A nanobody against azurin, one substitution at a time

The surface that this nanobody covered on azurin, a bacterial copper protein, was built from short helical stretches and neighbouring loops. It consisted of a patch of hydrophobic side chains with charged residues around the rim.

The azurin sequence: MFLAITKSASAQGSIQKVIIKSNDGMRFDLDEIKVQSGATIELTLVHTGKRTKEEMGHNFVLLQKEVEVRSFAMSVLDEKENGYIPESKEEIISFTKVIAGGESTTITFEAPPKGIYNFLCSVPGHFGLMKGKFIVE

The starting nanobody: QVQLQESGGGLVQAGGSLRLSCAASGSIISGNIVGWYRQAPGKQREFVAISDGDLSNAAGSVKGRFTISRDNAKNTVYLQMNSLEPEDTAVYYCNVIYEKRQYWGQGTQVTVSA

Folding the sequences together gives this model.
Amino acid sequence: MFLAITKSASAQGSIQKVIIKSNDGMRFDLDEIKVQSGATIELTLVHTGKRTKEEMGHNFVLLQKEVEVRSFAMSVLDEKENGYIPESKEEIISFTKVIAGGESTTITFEAPPKGIYNFLCSVPGHFGLMKGKFIVE
Amino acid sequence: QVQLQESGGGLVQAGGSLRLSCAASGSIISGNIVGWYRQAPGKQREFVAISDGDLSNAAGSVKGRFTISRDNAKNTVYLQMNSLEPEDTAVYYCNVIYEKRQYWGQGTQVTVSA
Repeated sequence: MFLAITKSASAQGSIQKVIIKSNDGMRFDLDEIKVQSGATIELTLVHTGKRTKEEMGHNFVLLQKEVEVRSFAMSVLDEKENGYIPESKEEIISFTKVIAGGESTTITFEAPPKGIYNFLCSVPGHFGLMKGKFIVE
Repeated sequence: QVQLQESGGGLVQAGGSLRLSCAASGSIISGNIVGWYRQAPGKQREFVAISDGDLSNAAGSVKGRFTISRDNAKNTVYLQMNSLEPEDTAVYYCNVIYEKRQYWGQGTQVTVSA
């Protein structure tokens, strides 16, 4: 009698692809992203609008567990030359550059441990509308 | 309809001060994110200051010189601008995020002469 408990080798090499869209209305299309523990995440941020980076640029920033969106966003208001990302990455799991309308960018990172994490657009003033939960289960 | 109107701009000599006002047409300032942005000739609009509840901050180039504040009873947002420099010359816009929408004023001109 053989009970094959398949630990899928794909769990170690599996890629979970996530597409999140942003727009000229200063919105993400998702306020919740669910991923599996142990996956490699390939996240693509798409800007579906037409405005320039300076007019309505967007990024995606995934924060470490328990980092609050509001306090993080207020701490990076001076970081325009670094794409609104702090020099210290202690509070960040992964992030994209700021993109303009019509652009896309892809990042790859390992899913963090099981739990709930915050994400945002860190461009000044955007976090009020552009934020959500990243759930690792 | 949400309307925002900036006022208080003008011509001032370097080192001077101005206080900009942004009057809202309704009770939309209290509890909402408000901010100031500016656009100099030939440049893109840039962030100046933001207020969210009991937190506020300003861009590094104006930190310590510019202060955002609000008067919820008057539905008005302010920008106190001290120690003005010629580089502060721009059209200044106020901004409110209300009911998940972004609103802008028409702008007020600030000109700082050497």

Structures and outcomes alike came from computational prediction, and nothing was measured. Residues are numbered sequentially along each chain, without an antibody numbering scheme. Each variant was compared with the template, meaning the best design up to that point.

Ala59 to Lys: predicted binding held steady versus the template. This CDR2 residue only grazed azurin's Asp78, as either alanine or lysine. The added positive charge formed no salt bridge with the nearby carboxylate, and the substitution was not kept.

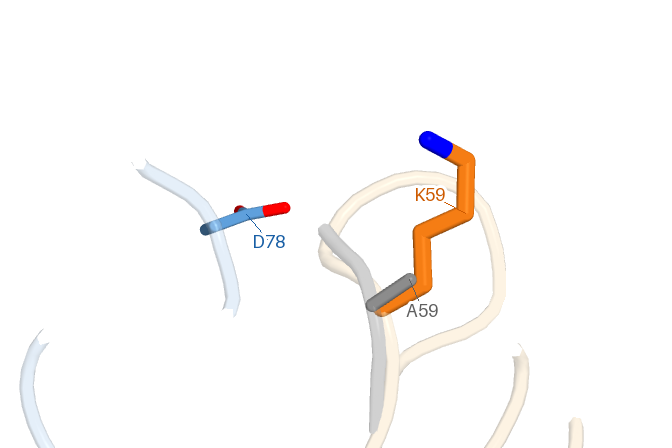
Ala59 to Lys beside azurin's Asp78, with the old side chain gray, the new one orange and the target's residues blue. Only one of the repeated predictions is pictured each time, with dashes for its possible hydrogen bonds; only those that persist from model to model count as bonds in the text.

Ile33 to Trp, applied to this binder, yielded a much looser predicted complex. The CDR1 isoleucine had rested against azurin's Phe127, whereas the tryptophan variant could not be docked reliably. An indole may have been too large for a place that suited a compact aliphatic group.

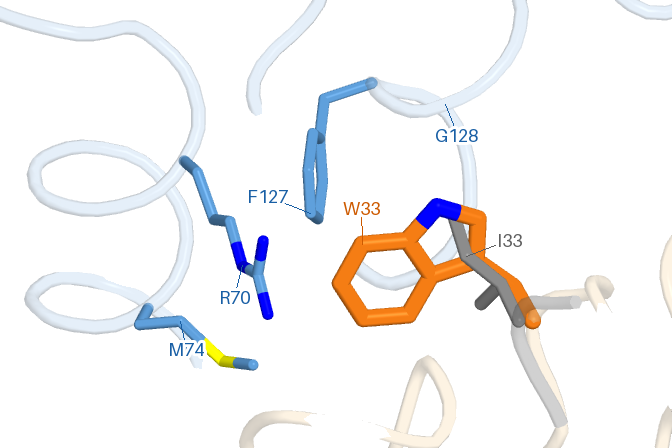
Ile33 to Trp, shown with azurin's Arg70, Met74, Phe127 and Gly128.

The prediction for Lys100 to Trp was severely impaired binding. In CDR3, the lysine had hydrogen-bonded through its backbone to azurin's Arg27 and lain against Leu129. Tryptophan left the binding mode uncertain. It has the same backbone groups, so perhaps its rigid ring could not follow the path of the slender lysine.

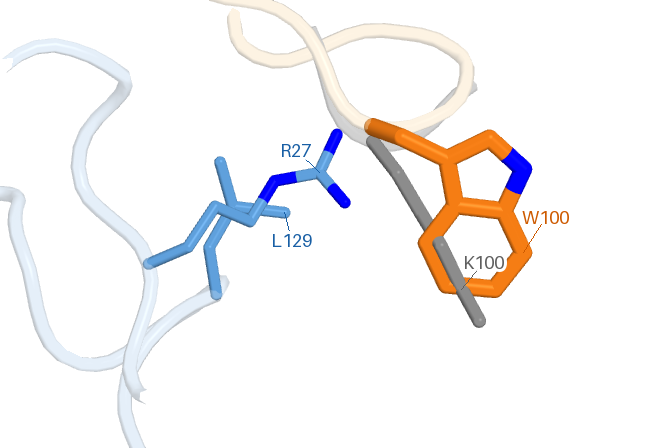
Lys100 to Trp, laid onto the earlier design's pose, with azurin's Arg27 and Leu129.

Ser56 to Leu: modelled binding deteriorated. The CDR2 serine had only brushed azurin's Met74, and with leucine no dependable placement emerged. So light a contact does not explain the loss, though a small polar residue may have suited the loop's shape.

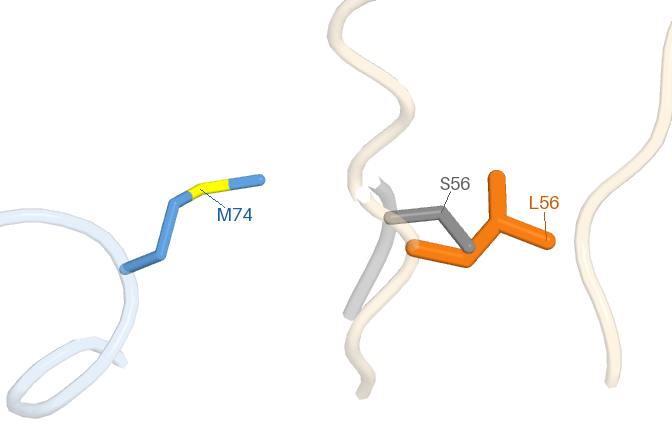
Ser56 to Leu near azurin's Met74.

Ile50 to Arg gave a far weaker binder in the prediction. This CDR2 isoleucine had nestled against azurin's Met74 and Leu77, and the arginine variant found no convincing orientation. Burying a long, charged side chain among hydrophobic ones was probably too costly.

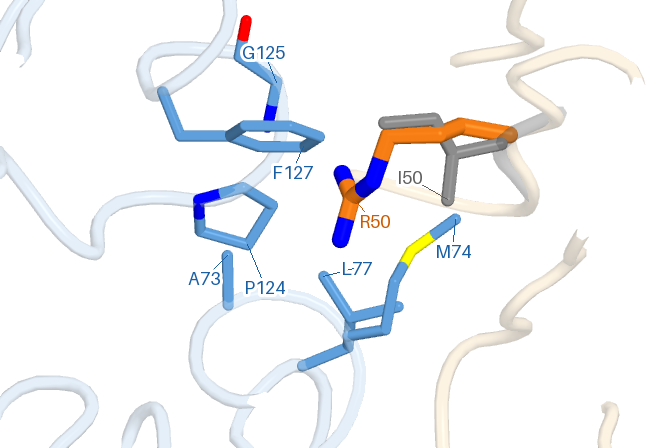
Ile50 to Arg, laid onto the earlier design's pose, with azurin's Ala73, Met74, Leu77, Pro124, Gly125 and Phe127.

For Ile97 to His, the computed result was sharply impaired binding. From CDR3, the isoleucine had contacted azurin's Met26 and Leu129, while histidine left the complex poorly defined. A flat, polar ring was presumably a poor match for those two greasy side chains.

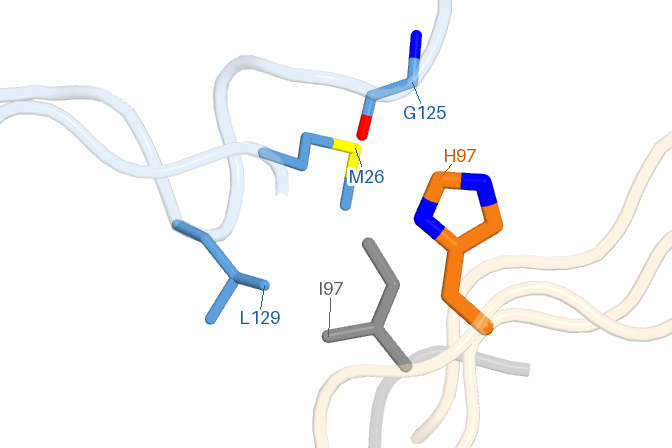
Ile97 to His, shown with azurin's Met26, Gly125 and Leu129.

Asp52 to Gly: predicted binding fell steeply. The CDR2 aspartate had formed a salt bridge with azurin's Arg70 and leaned on Phe127. The glycine variant could not be positioned with any assurance, plausibly because removing the side chain took away both interactions and loosened the loop.

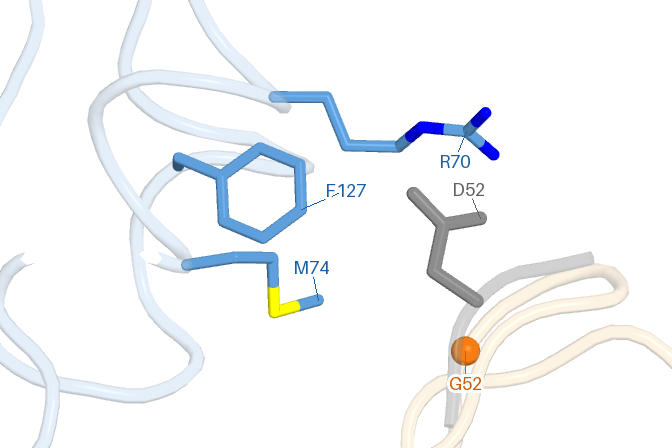
Asp52 to Gly, shown with azurin's Arg70, Met74 and Phe127.

Ile97 to Tyr produced a much looser binder in the model. Again the isoleucine's contacts with azurin's Met26 and Leu129 gave way to an unresolved binding mode. Together with the histidine result, this suggested that the site preferred a branched aliphatic side chain to a ring bearing polar atoms.

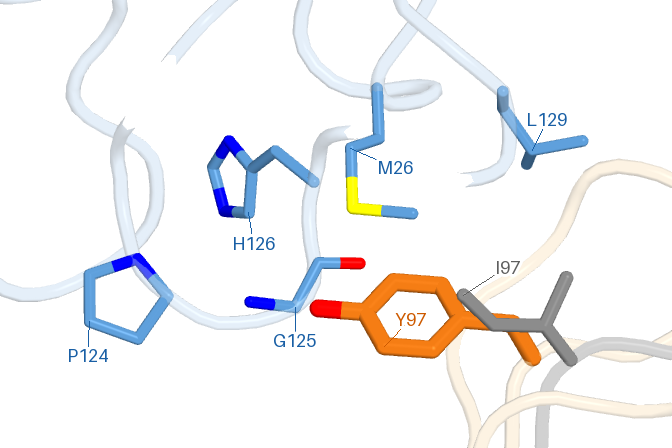
Ile97 to Tyr, shown with azurin's Met26, Pro124, Gly125, His126 and Leu129.

The prediction for Arg101 to Gln was greatly improved binding. The CDR3 arginine had skimmed azurin's Arg27 and Leu129, and the glutamine made no persistent contact at all. Elsewhere, the binder's Ile50 reached azurin's Pro124, and its Lys63 met Asp78 as the hydrogen bond from the binder's Gly60 backbone to that aspartate disappeared. The likeliest benefit was the removal of a positive charge close to Arg27. This variant became the template.

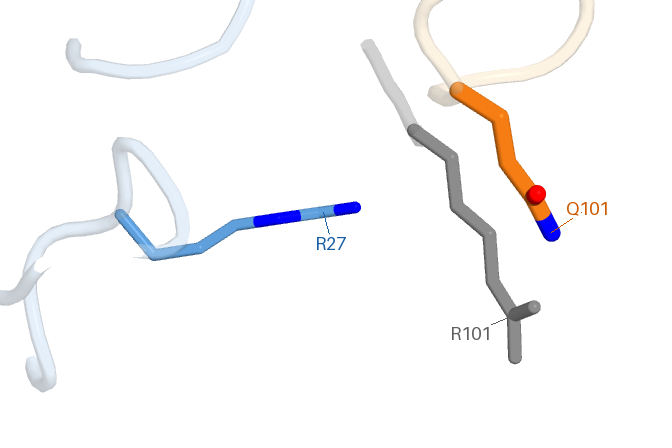
Arg101 to Gln beside azurin's Arg27.

Asn57 to Gly: predicted binding improved greatly over the new template. The CDR2 asparagine had hydrogen-bonded to the backbone of azurin's Met74 and pressed against Leu77, whereas glycine just grazed both. The binder's framework Gln44 gained contact with azurin's Thr52, while Ile50 lost Pro124. These contacts alone do not account for the gain, but dropping the side chain may have let the loop settle more comfortably against the target. The template now carried both Gln101 and Gly57.

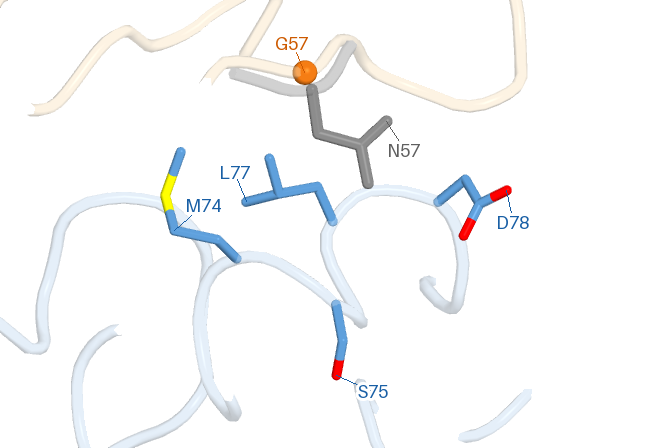
Asn57 to Gly, shown with azurin's Met74, Ser75, Leu77 and Asp78.

Gly57 to Lys, made in that template, yielded a far looser predicted complex. Lysine restored the packing against azurin's Leu77, and the binder's Gly60 regained its backbone hydrogen bond to Asp78. However, the binder's Asp52 lost its backbone hydrogen bond to Arg70 and its contact with Phe127, and Gln44 left Thr52. Since both asparagine and lysine fared worse than glycine, a sizeable side chain here seemed to interfere with the fit elsewhere.

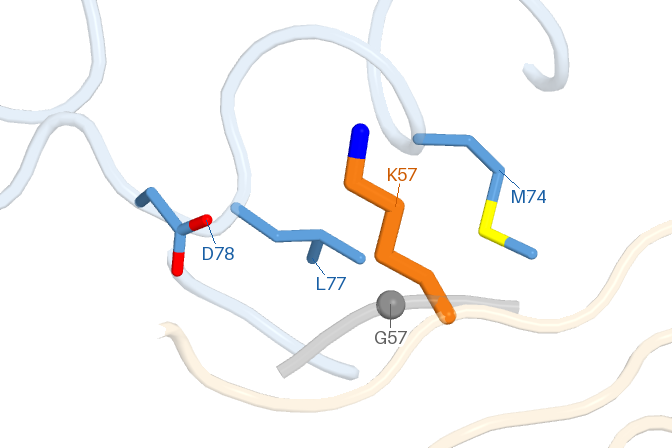
Gly57 to Lys, shown with azurin's Met74, Leu77 and Asp78.

For Ile33 to Arg, the model gave heavily impaired binding. Arginine traded the isoleucine's contact with azurin's Phe127 for a hydrogen bond to the backbone of Gly125, and the binder's Lys63 came away from Asp78. The polar bond apparently could not repay the lost hydrophobic fit.

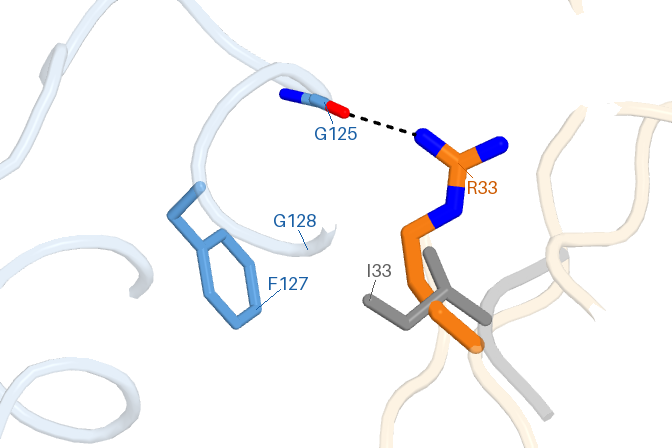
Ile33 to Arg, shown with azurin's Gly125, Phe127 and Gly128.

Leu55 to Phe: computed binding deteriorated badly. Both side chains lay against azurin's Arg70 and Met74, so this CDR2 position kept its partners. The nearby binder residue Asp52, though, lost its backbone hydrogen bond to Arg70 and its contact with Phe127, suggesting that the larger ring had nudged the loop out of place.

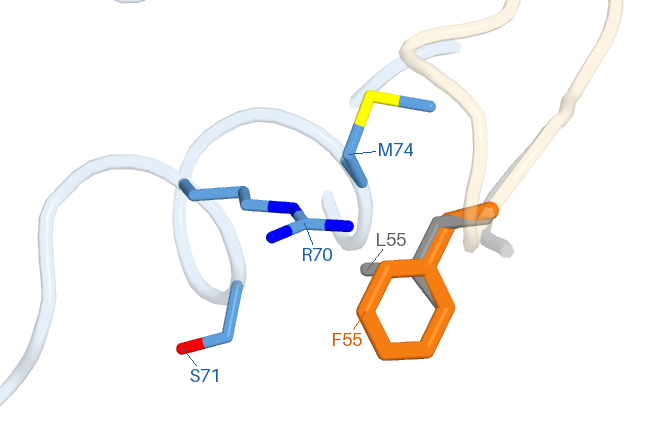
Leu55 to Phe, shown with azurin's Arg70, Ser71 and Met74.

Ile33 to Tyr gave a much weaker predicted binder. Tyrosine kept the contact with azurin's Phe127, spread onto Gly125 and Gly128, and hydrogen-bonded to the Gly125 backbone. The binder's Ile50, Ile97 and Gln102 also picked up contacts, with Phe127, Gly128 and Leu129 respectively. Yet its Asp52 lost the salt bridge to Arg70, Gln44 left Thr52, and Lys63 left Asp78. All the replacements tried for Ile33 were larger, so excess bulk probably disturbed the seating of the binder, whatever it added locally.

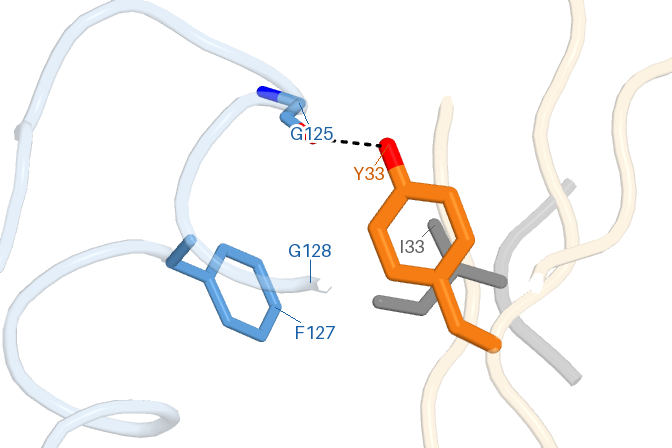
Ile33 to Tyr, shown with azurin's Gly125, Phe127 and Gly128.

The computed outcome for Asp54 to Phe was impaired binding. The CDR2 aspartate's salt bridge with azurin's Arg70 was reduced to a glancing contact from the ring. The binder's Leu55 also lost Arg70, and Asp52 lost its backbone hydrogen bond to that arginine along with its contact with Phe127. The second carboxylate thus appeared to help hold the loop against Arg70.

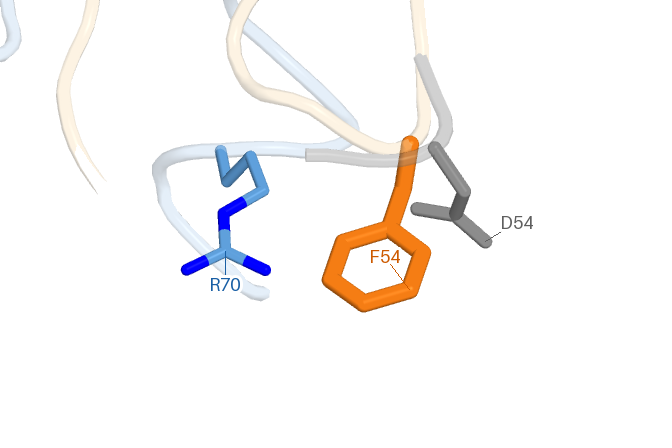
Asp54 to Phe beside azurin's Arg70.

The best design overall carried Arg101 to Gln and Asn57 to Gly. It was predicted to bind far better than the starting nanobody, and its interface was modelled with confidence.

Its sequence: QVQLQESGGGLVQAGGSLRLSCAASGSIISGNIVGWYRQAPGKQREFVAISDGDLSGAAGSVKGRFTISRDNAKNTVYLQMNSLEPEDTAVYYCNVIYEKQQYWGQGTQVTVSA

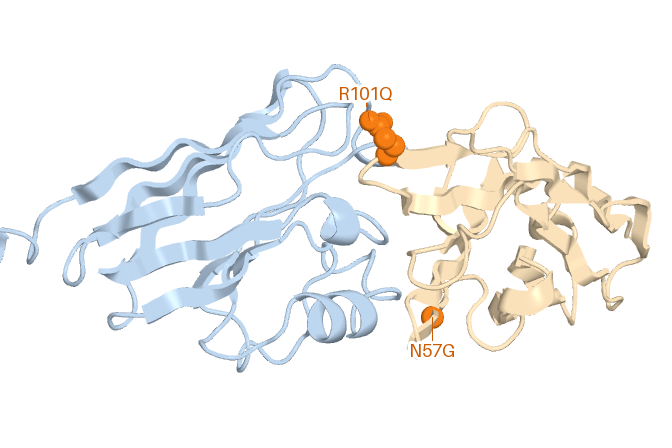
The final complex, with azurin pale blue, the nanobody pale orange and the side chains that differ from the start as orange spheres.

Against this surface, the predictions favored moderately sized aliphatic side chains on the hydrophobic patch: the binder's Ile33 on azurin's Phe127, Ile50 on Met74 and Leu77, Leu55 on Met74 and Arg70, and Ile97 on Leu129. At the rim, they favored the acidic pair Asp52 and Asp54 facing azurin's Arg70, and lysine over tryptophan at binder position 100, whose backbone bonded to Arg27.

The binder's Phe47 lay on Leu77 and Pro124, Gln102 touched Met26, Gln44 hydrogen-bonded to Thr52, and Lys63 formed a salt bridge with Asp78, although none of these positions was varied. Also untested were the like charges that remained, with the binder's Arg45 near azurin's Arg51 and its Glu46 near Glu54.

The predictions preferred glycine at binder position 57, serine over leucine at 56, and neutral glutamine over arginine at 101, near azurin's Arg27. They argued against rings or charges in place of the aliphatic contacts, and against any added contact that came at the expense of CDR2's hold on Arg70.